# Fitting a helical minibinder to GlcR

This site on the bacterial repressor GlcR mixes hydrophobic side chains with charges and exposed backbone. A binder must cover the greasy parts without burying polar groups that it cannot pair. The structures and outcomes here are computed predictions, plausible but untested by experiment.

Target sequence: MPTLEAEARRAKILDLLKEKGQVRVAELAKLLGVSQVTVRADLDALERSGRLRRLRGGAVLWEARRAELPLEITRTLHAREKEAIGKKAASLVKDGDVILLDVGSTTTEMAKALSPNLRDVVVITSALNIALLLESHPGITVIVTGGRLRPLQHSLVNPFGTLLLEELNADKAFLGCNGVHPERGFTNTNLEEAEVKKAMVRAAREVYFLADHSKLLQVAAARIAPLEAATALITDRKAGKETLESLRQAGLQVEIA

Starting binder, 63 residues in three helices: MSRIERFQLRVIDLWKELGIDDNEYEEFAVIAYFIYKDYGGDIEKSLEDVREVLESVVEARRQ

Predicted complex (target, then binder):
């Protein structure tokens, strides 16, 4: 039951939080021309709705699901689970394969786990960090998709990010995602990355999604593919039994790393 | 190891110290990252504010 004025003021507070990451009650009161009591009430209401967390004398942004973090940070989250998933995915690569290797912290762990004994493998990737990681591997030829660089994720996207993928027929694709859902399929936070991922799915005979348990039952803004497009999902041991059952009942093959 | 990765590893140590559930790590990582940027990459100043946030959340849950 907030007034239209209160809703507009709270929207402004959220805009300031997006810009600054945190705000202080005294600063907001001055900027918005209202009392500190009013600002505290607004911050309390926004906290109850899950949009921010209160601090002593202020608030910080809380919309973590929609935020994009640098790869250097995401690599530290669920790192053991991502390492296990990466190792299992790497074990699927055989001599002579042409593979697509997507951006992300889990696919980076897969790249790190590729056997030094692999021979005659071609890796096509949209991830500059993965390309550099594999540059010195004697049995792997690395092809970089091209495109516009997104620096935080080291990912190459449109314009020009899908042109090469349209010309390829790969044996296997290994993709990350932000959500795996029985009805909504595989989804991604970033729309431009989703377009590259869609092209990878179309270009490969076998399609593997690599996702730790925190991605299960989540839905992000952009659709990558329906569940039936995947040969398998590879996830970690912390995935819940009911969650795995719902995904398998929807027809998804699930491998546990 | 990059400066931001060193910072994040210190943040993870705080999460473990304070008993933060791993289902919340990503949400707390966003907060920590904004604090880090706000201090221009100063790890120690950032960790002071990150600790304050985490302690505030833990205290609120006990109430």
């Amino acid at each position: 039951m907030p007034t239209l004025e209160a809703e507009a003021r709270r929207a402004k507070i959220l805009d300031l939080l997006k810009e600054k990451g945190q705000v202080r009650v005294a600063e907001l009161a001055k900027l918005l021309g209202v009392s500190q009591v009013t600002v505290r009430a607004d911050l309390d209401a926004l906290e109850r709705s899950g949009r921010l967390r209160r601090l002593r004398g202020g608030a910080v942004l809380w919309e973590a699901r929609r935020a994009e973090l640098p790869l250097e940070i995401t690599r530290t989250l669920h790192a053991r689970e991502k390492e296990a998933i990466g190792k299992k995915a790497a074990s699927l690569v055989k001599d002579g394969d042409v593979i697509l290797l997507d951006v992300g912290s889990t696919t980076t762990e897969m790249a790190k786990a590729l056997s030094p004994n692999l021979r005659d493998v071609v890796v096509i990737t949209s991830a500059l960090n993965i390309a550099l990681l594999l540059e010195s591997h004697p049995g792997i030829t690395v092809i970089v998709t091209g495109g516009r660089l997104r620096p935080l994720q080291h990912s190459l996207v449109n314009p020009f990010g899908t042109l090469l993928l349209e010309e390829l027929n790969a044996d296997k694709a290994f993709l990350g995602c932000n959500g795996v859902h029985p009805e909504r399929g595989f989804t991604n936070t970033n729309l431009e990355e989703a377009e590259v991922k869609k092209a990878m799915v179309r270009a490969a005979r076998e399609v593997y999604f690599l996702a730790d348990h925190s991605k299960l039952l989540q839905v992000a803004a952009a659709r990558i593919a329906p569940l039936e497009a995947a040969t398998a999902l590879i996830t970690d041991r912390k995935a819940g039994k009911e969650t795995l059952e719902s995904l398998r009942q929807a027809g998804l093959q699930v491998e546990i790393a | 190891m990059s400066r931001i990765e060193r910072f994040q590893l210190r943040v993870i140590d705080l999460w473990k110290e304070l008993g933060i559930d791993d289902n919340e790590y990503e949400e707390f990582a966003v907060i920590a990252y904004f604090i880090y940027k706000d201090y221009g990459g100063d790890i120690e100043k950032s960790l002071e504010d990150v600790r304050e946030v985490l302690e505030s959340v833990v205290e609120a849950r006990r109430q």

Each mutant is compared with its parent, the best design so far. Residues belong to the binder unless labelled as GlcR's.

## The central helix and its neighbours

The first mutant combines E24->G, I31->V and F34->Q. In helix 2, E24 has no stable partner, I31 rests on GlcR W62, and F34 covers GlcR G21. The changes greatly weaken predicted binding. No reliable pose emerges, but glycine may loosen the helix while the other changes remove hydrophobic surface.

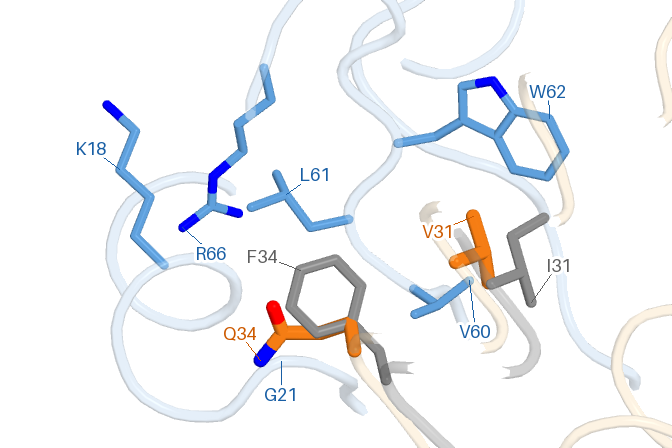
I31->V and F34->Q near GlcR G21 and W62, with old side chains gray, new ones orange and target residues blue. Dashes in these pictures mark polar contacts in a single prediction; the text goes by what most predictions agree on, which may be fewer bonds.

Next come E26->R, E27->A and F28->V. E26 lies against GlcR L77, E27 meets GlcR W62 and A64, and F28 grazes that tryptophan. Predicted binding heads sharply downward. The binder's placement is uncertain, though losing acidic groups may be costly at a site with several basic residues.

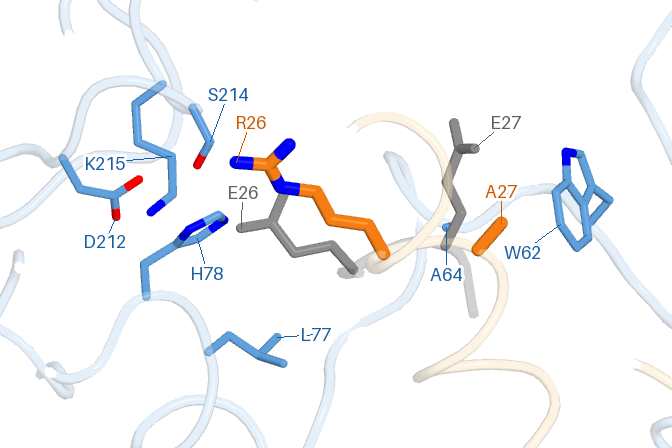
E26->R and E27->A overlaid on the parent's pose, near GlcR W62, A64 and L77.

Q8->Y alters a helix 1 contact with GlcR I73 and T76, while Y25->L and E26->S replace residues that respectively brush and rest on GlcR L77. Introduced together, they are a setback for modelled binding. Without a dependable pose, contacts cannot explain why.

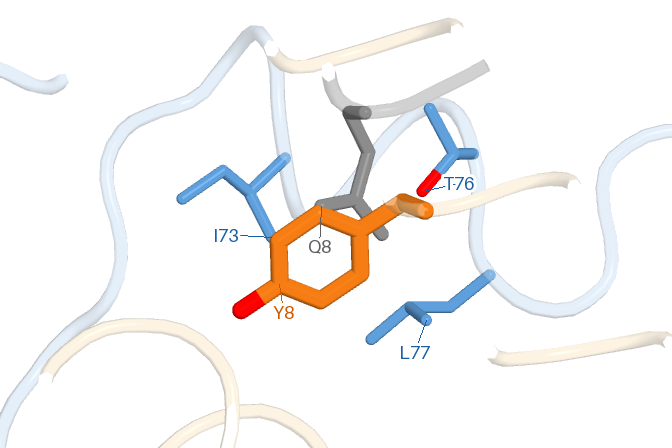
Q8->Y beside GlcR I73, T76 and L77.

F28->I and F34->Y replace the rings near GlcR W62 and G21, and R61->K alters an unengaged helix 3 position. The takeaway is that predicted binding deteriorates. The pose is unresolved, so a poorly accommodated tyrosine hydroxyl is only a guess.

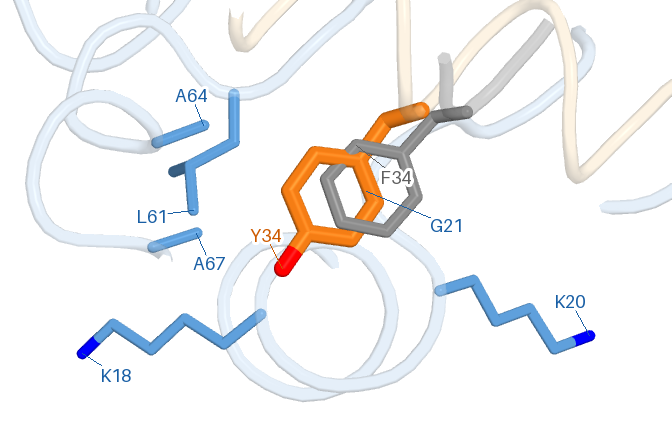
F34->Y near GlcR K20, G21 and L61.

Still on the starting design, I4->L changes a contact with GlcR E72 and I73, F34->N removes the ring over GlcR G21, and D38->F replaces a hydrogen-bond partner of GlcR Q22. With these, the modelled binder appears to bind far more tightly, and this mutant becomes the parent.

L4 now also reaches GlcR P70. N34 hydrogen-bonds to the backbone of GlcR G21 and touches GlcR V60. F38 settles against GlcR Q22, V23, R24, L55, G57 and G58, with a backbone hydrogen bond to that arginine. The ring probably buries surface that aspartate could not, while the small amide suits exposed backbone, though no change is tested alone.

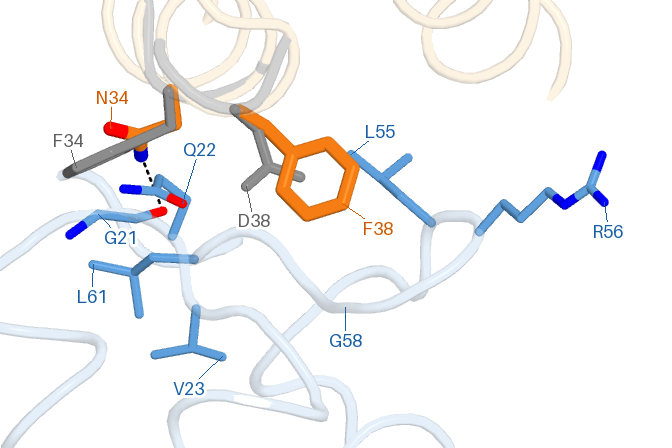
D38->F and F34->N near GlcR G21, Q22 and L55, with the old binder overlaid on the new pose.

## The charged rim and the hydrophobic middle

D22->S replaces an aspartate that touches GlcR H78, hydrogen-bonds to GlcR H213 and forms a salt bridge with GlcR K238. It comes with I31->V, on GlcR W62, and S56->F, just within reach of GlcR R53. Against the parent, the computed outcome is negative. V31 keeps its partner and F56 leans on the arginine, but S22 only skims GlcR H78, so the lost polar bonds are the likely cost.

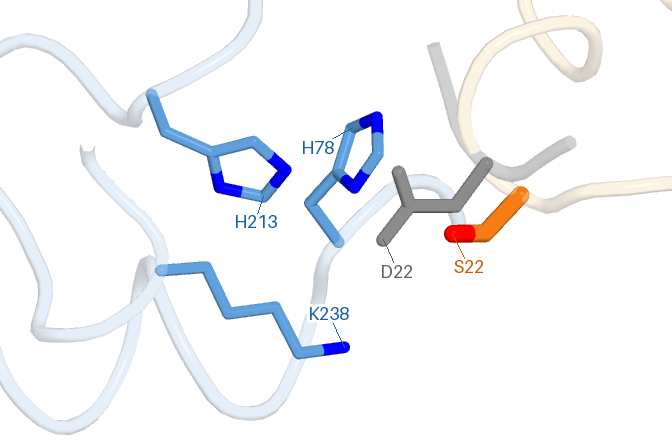
D22->S beside GlcR H78, H213 and K238.

Q8->Y, W15->Y and S56->D alter, in turn, contacts with GlcR I73 and T76, packing on GlcR L77, and a light touch on GlcR R53. Together they weaken predicted binding. Y8 keeps its neighbours and D56 gains a salt bridge to the arginine, but Y15 disengages and other helix 1 contacts rearrange. Poorer seating of that helix may outweigh the new charge pair.

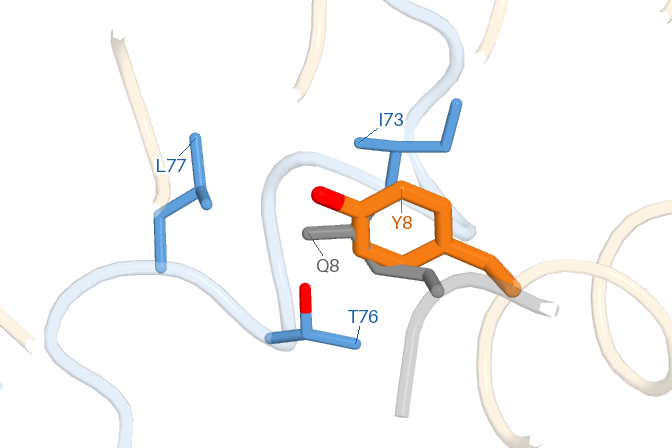
Q8->Y near GlcR I73, T76 and L77.

L4->W enlarges the residue on GlcR P70, E72 and I73. It accompanies E27->I, now only brushing GlcR A64, and Y39->V, which has no lasting partner. Expected binding moves steeply downward. No trustworthy pose results; tryptophan may be too bulky where leucine fits.

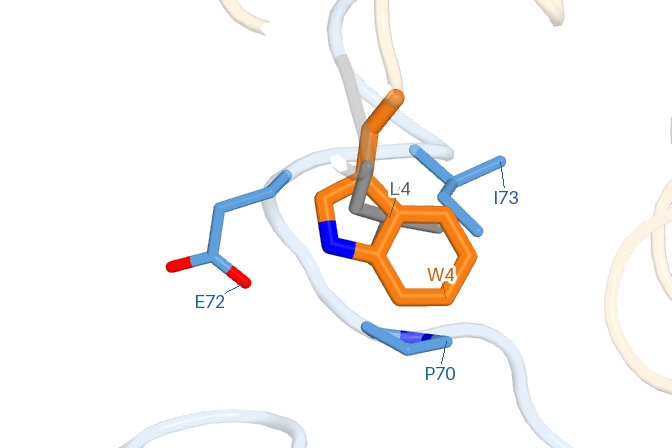
L4->W beside GlcR P70, E72 and I73.

D22->Y removes the partner of GlcR H213 and K238, V30->L enlarges the residue against GlcR A64, A67 and L69, and I35->L reshapes the one on GlcR V60. In this binder, they are a major predicted setback. The pose is unclear, but lost charge pairing and crowding at position 30 are both plausible.

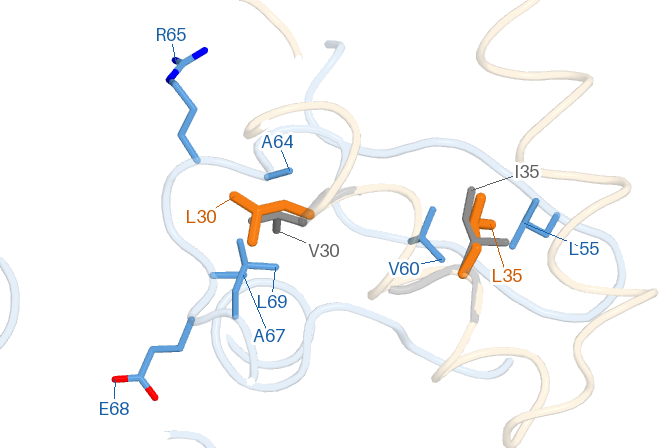
V30->L and I35->L near GlcR V60, A64, A67 and L69.

L4->H puts a polar ring by GlcR P70 and I73, while D22->L and E26->V replace acids paired with GlcR K238 and K215, respectively. The upshot is that modelled binding deteriorates badly. No placement is convincing, perhaps because neither hydrophobic replacement can pair with a lysine's charge.

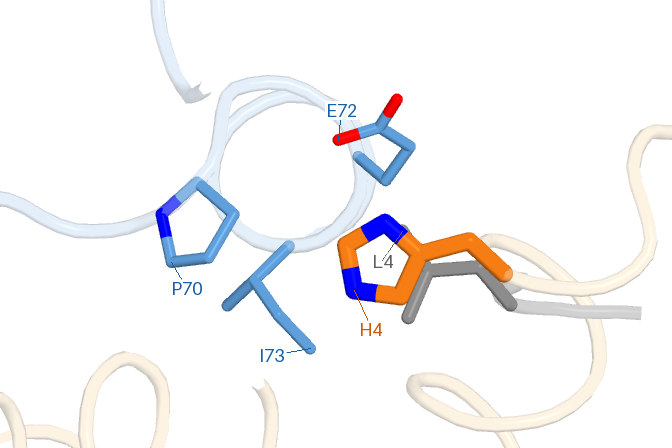
L4->H beside GlcR P70, E72 and I73.

## The target's strands and helical ridge

W15->F shrinks the ring on GlcR L77, F38->E puts an acid where the ring covers the GlcR strands, and S56->I alters a glancing contact with GlcR R53. The computed binder appears to hold much less tightly. It shifts, and although I56 finds GlcR L55, neither F15 nor E38 stays in contact. Lost aromatic packing is a likely cause.

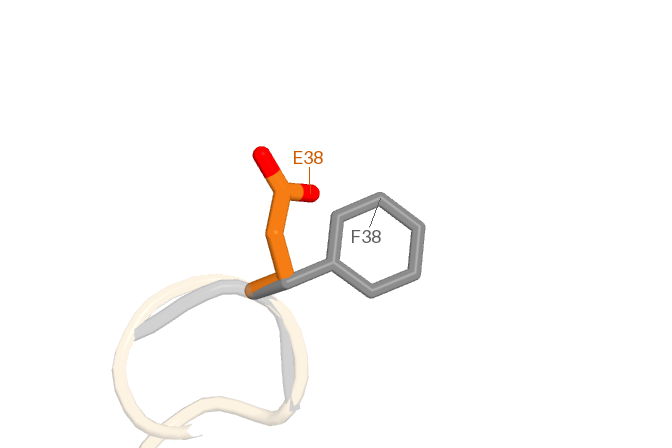
F38->E, with the old binder overlaid on the new pose.

Q8->H, E26->R and I35->N change the residues on GlcR I73 and T76, GlcR L77 and K215, and GlcR V60, respectively. The computed outcome is strongly negative. In a shifted pose, H8 keeps its partners, R26 hydrogen-bonds to the backbone of GlcR A67, and N35 bonds to GlcR Q22. These bonds apparently cannot repay a lost salt bridge and lost hydrophobic packing.

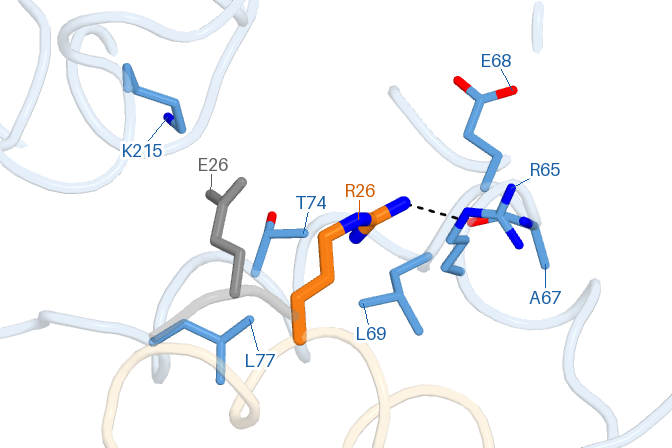
E26->R near GlcR A67, L69, L77 and K215.

Q8->G, I12->V and W15->M all shrink helix 1 side chains, which lie along the ridge of GlcR I73, T76 and L77. They greatly strengthen predicted binding and are carried into a new parent. V12 still rests on GlcR T76, while G8 and M15 only graze the ridge. No new contact explains the gain, though a slimmer helix might let the rest of the binder sit better.

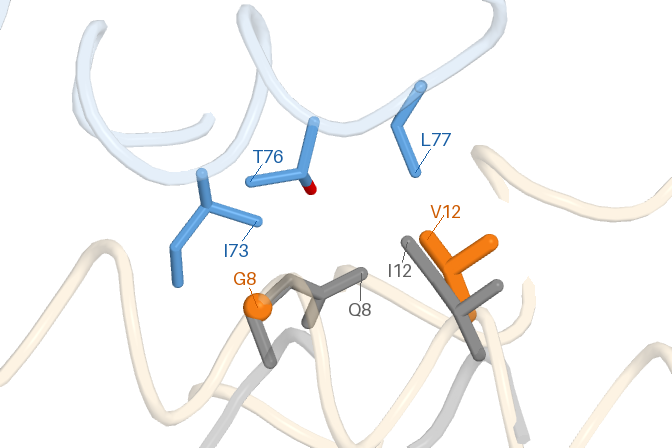
Q8->G and I12->V beside GlcR I73, T76 and L77.

L4->I alters the contact with GlcR P70, E72 and I73. N34->E replaces an amide now bonded to the backbone of GlcR G21 and L61, and F38->E replaces the ring on the strands. The predicted direction is downward. I4 keeps its partners, but the binder shifts and both glutamates lose contact, probably because their charges favor water over this surface.

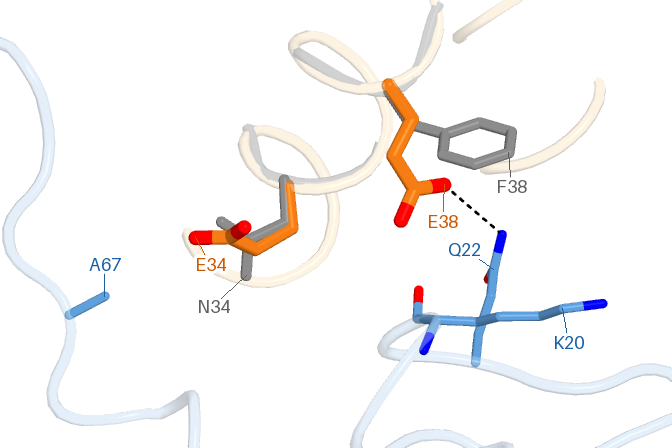
F38->E and N34->E near GlcR K20 and Q22, with the old binder overlaid on the new pose.

L9->S and V12->Y replace residues resting on GlcR T76, and M15->Y replaces one skimming GlcR L77. Introduced here, they set back expected binding. S9 and Y15 make only faint contact, while Y12 reaches GlcR L77 and bonds to the backbone of GlcR H78. D22 loses its bonds to GlcR H78 and K238, suggesting that Y12 displaces a more useful interaction.

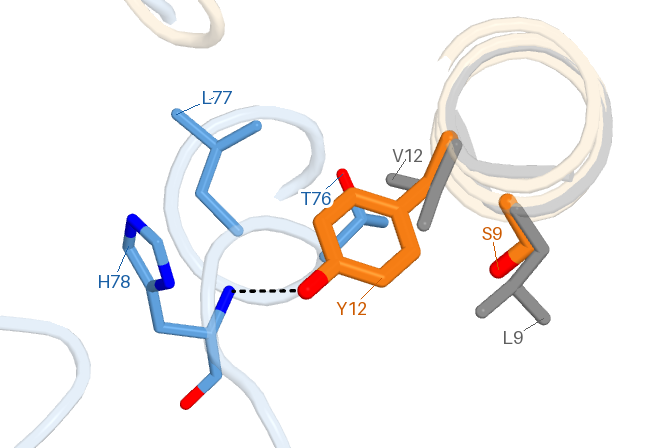
V12->Y and L9->S near GlcR T76, L77 and H78.

K37->L replaces a lysine bonded to the backbone of GlcR K20, F38->R swaps the ring on the strands, and V57->L enlarges a contact with GlcR W62. The takeaway is that predicted binding holds roughly steady, and the parent stays. The binder shifts: L37 disengages, R38 takes over the backbone bond, L57 meets GlcR L55, and E27 pairs with GlcR R53. These gains may offset the lost ring.

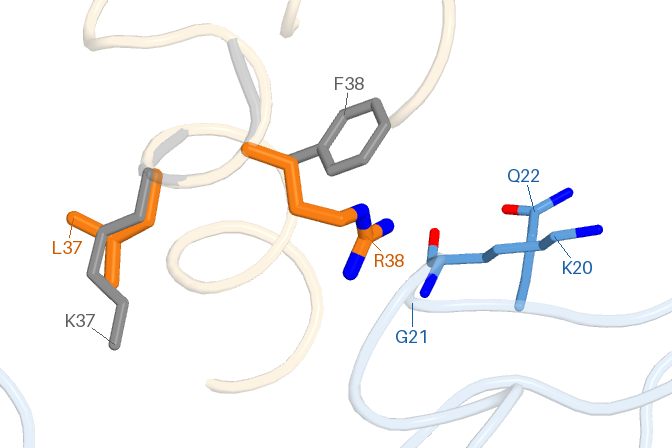
F38->R and K37->L near GlcR K20, G21 and Q22, with the old binder overlaid on the new pose.

## The whole interface

The best design carries I4->L, Q8->G, I12->V, W15->M, F34->N and D38->F, and is predicted to bind far better than the start.

Final sequence: MSRLERFGLRVVDLMKELGIDDNEYEEFAVIAYNIYKFYGGDIEKSLEDVREVLESVVEARRQ

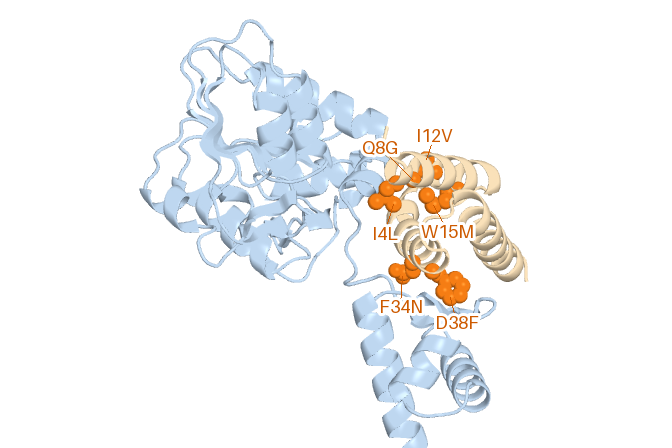
The final complex, with GlcR pale blue, the binder pale orange and side chains that differ from the start as orange spheres.

Because changes always come in groups, each preference is an inference. The predictions favor an interface carried by helix 2, with phenylalanine at 38 on the GlcR strands, a small amide at 34 for exposed backbone, and hydrophobic V30, I31, Y33 and I35 across GlcR V60, W62 and L69. They favor acids at 22 and 26, near the target's lysines. On helix 1, they prefer a medium aliphatic residue at 4, small residues at 8 and 12, and flexible methionine at 15.

They disfavor acids at 34 or 38, although arginine at 38 is tolerated alongside other changes. They also discourage rings at 4, 8, 12 and 15, and trading the salt bridges of D22 or E26 for new contacts elsewhere.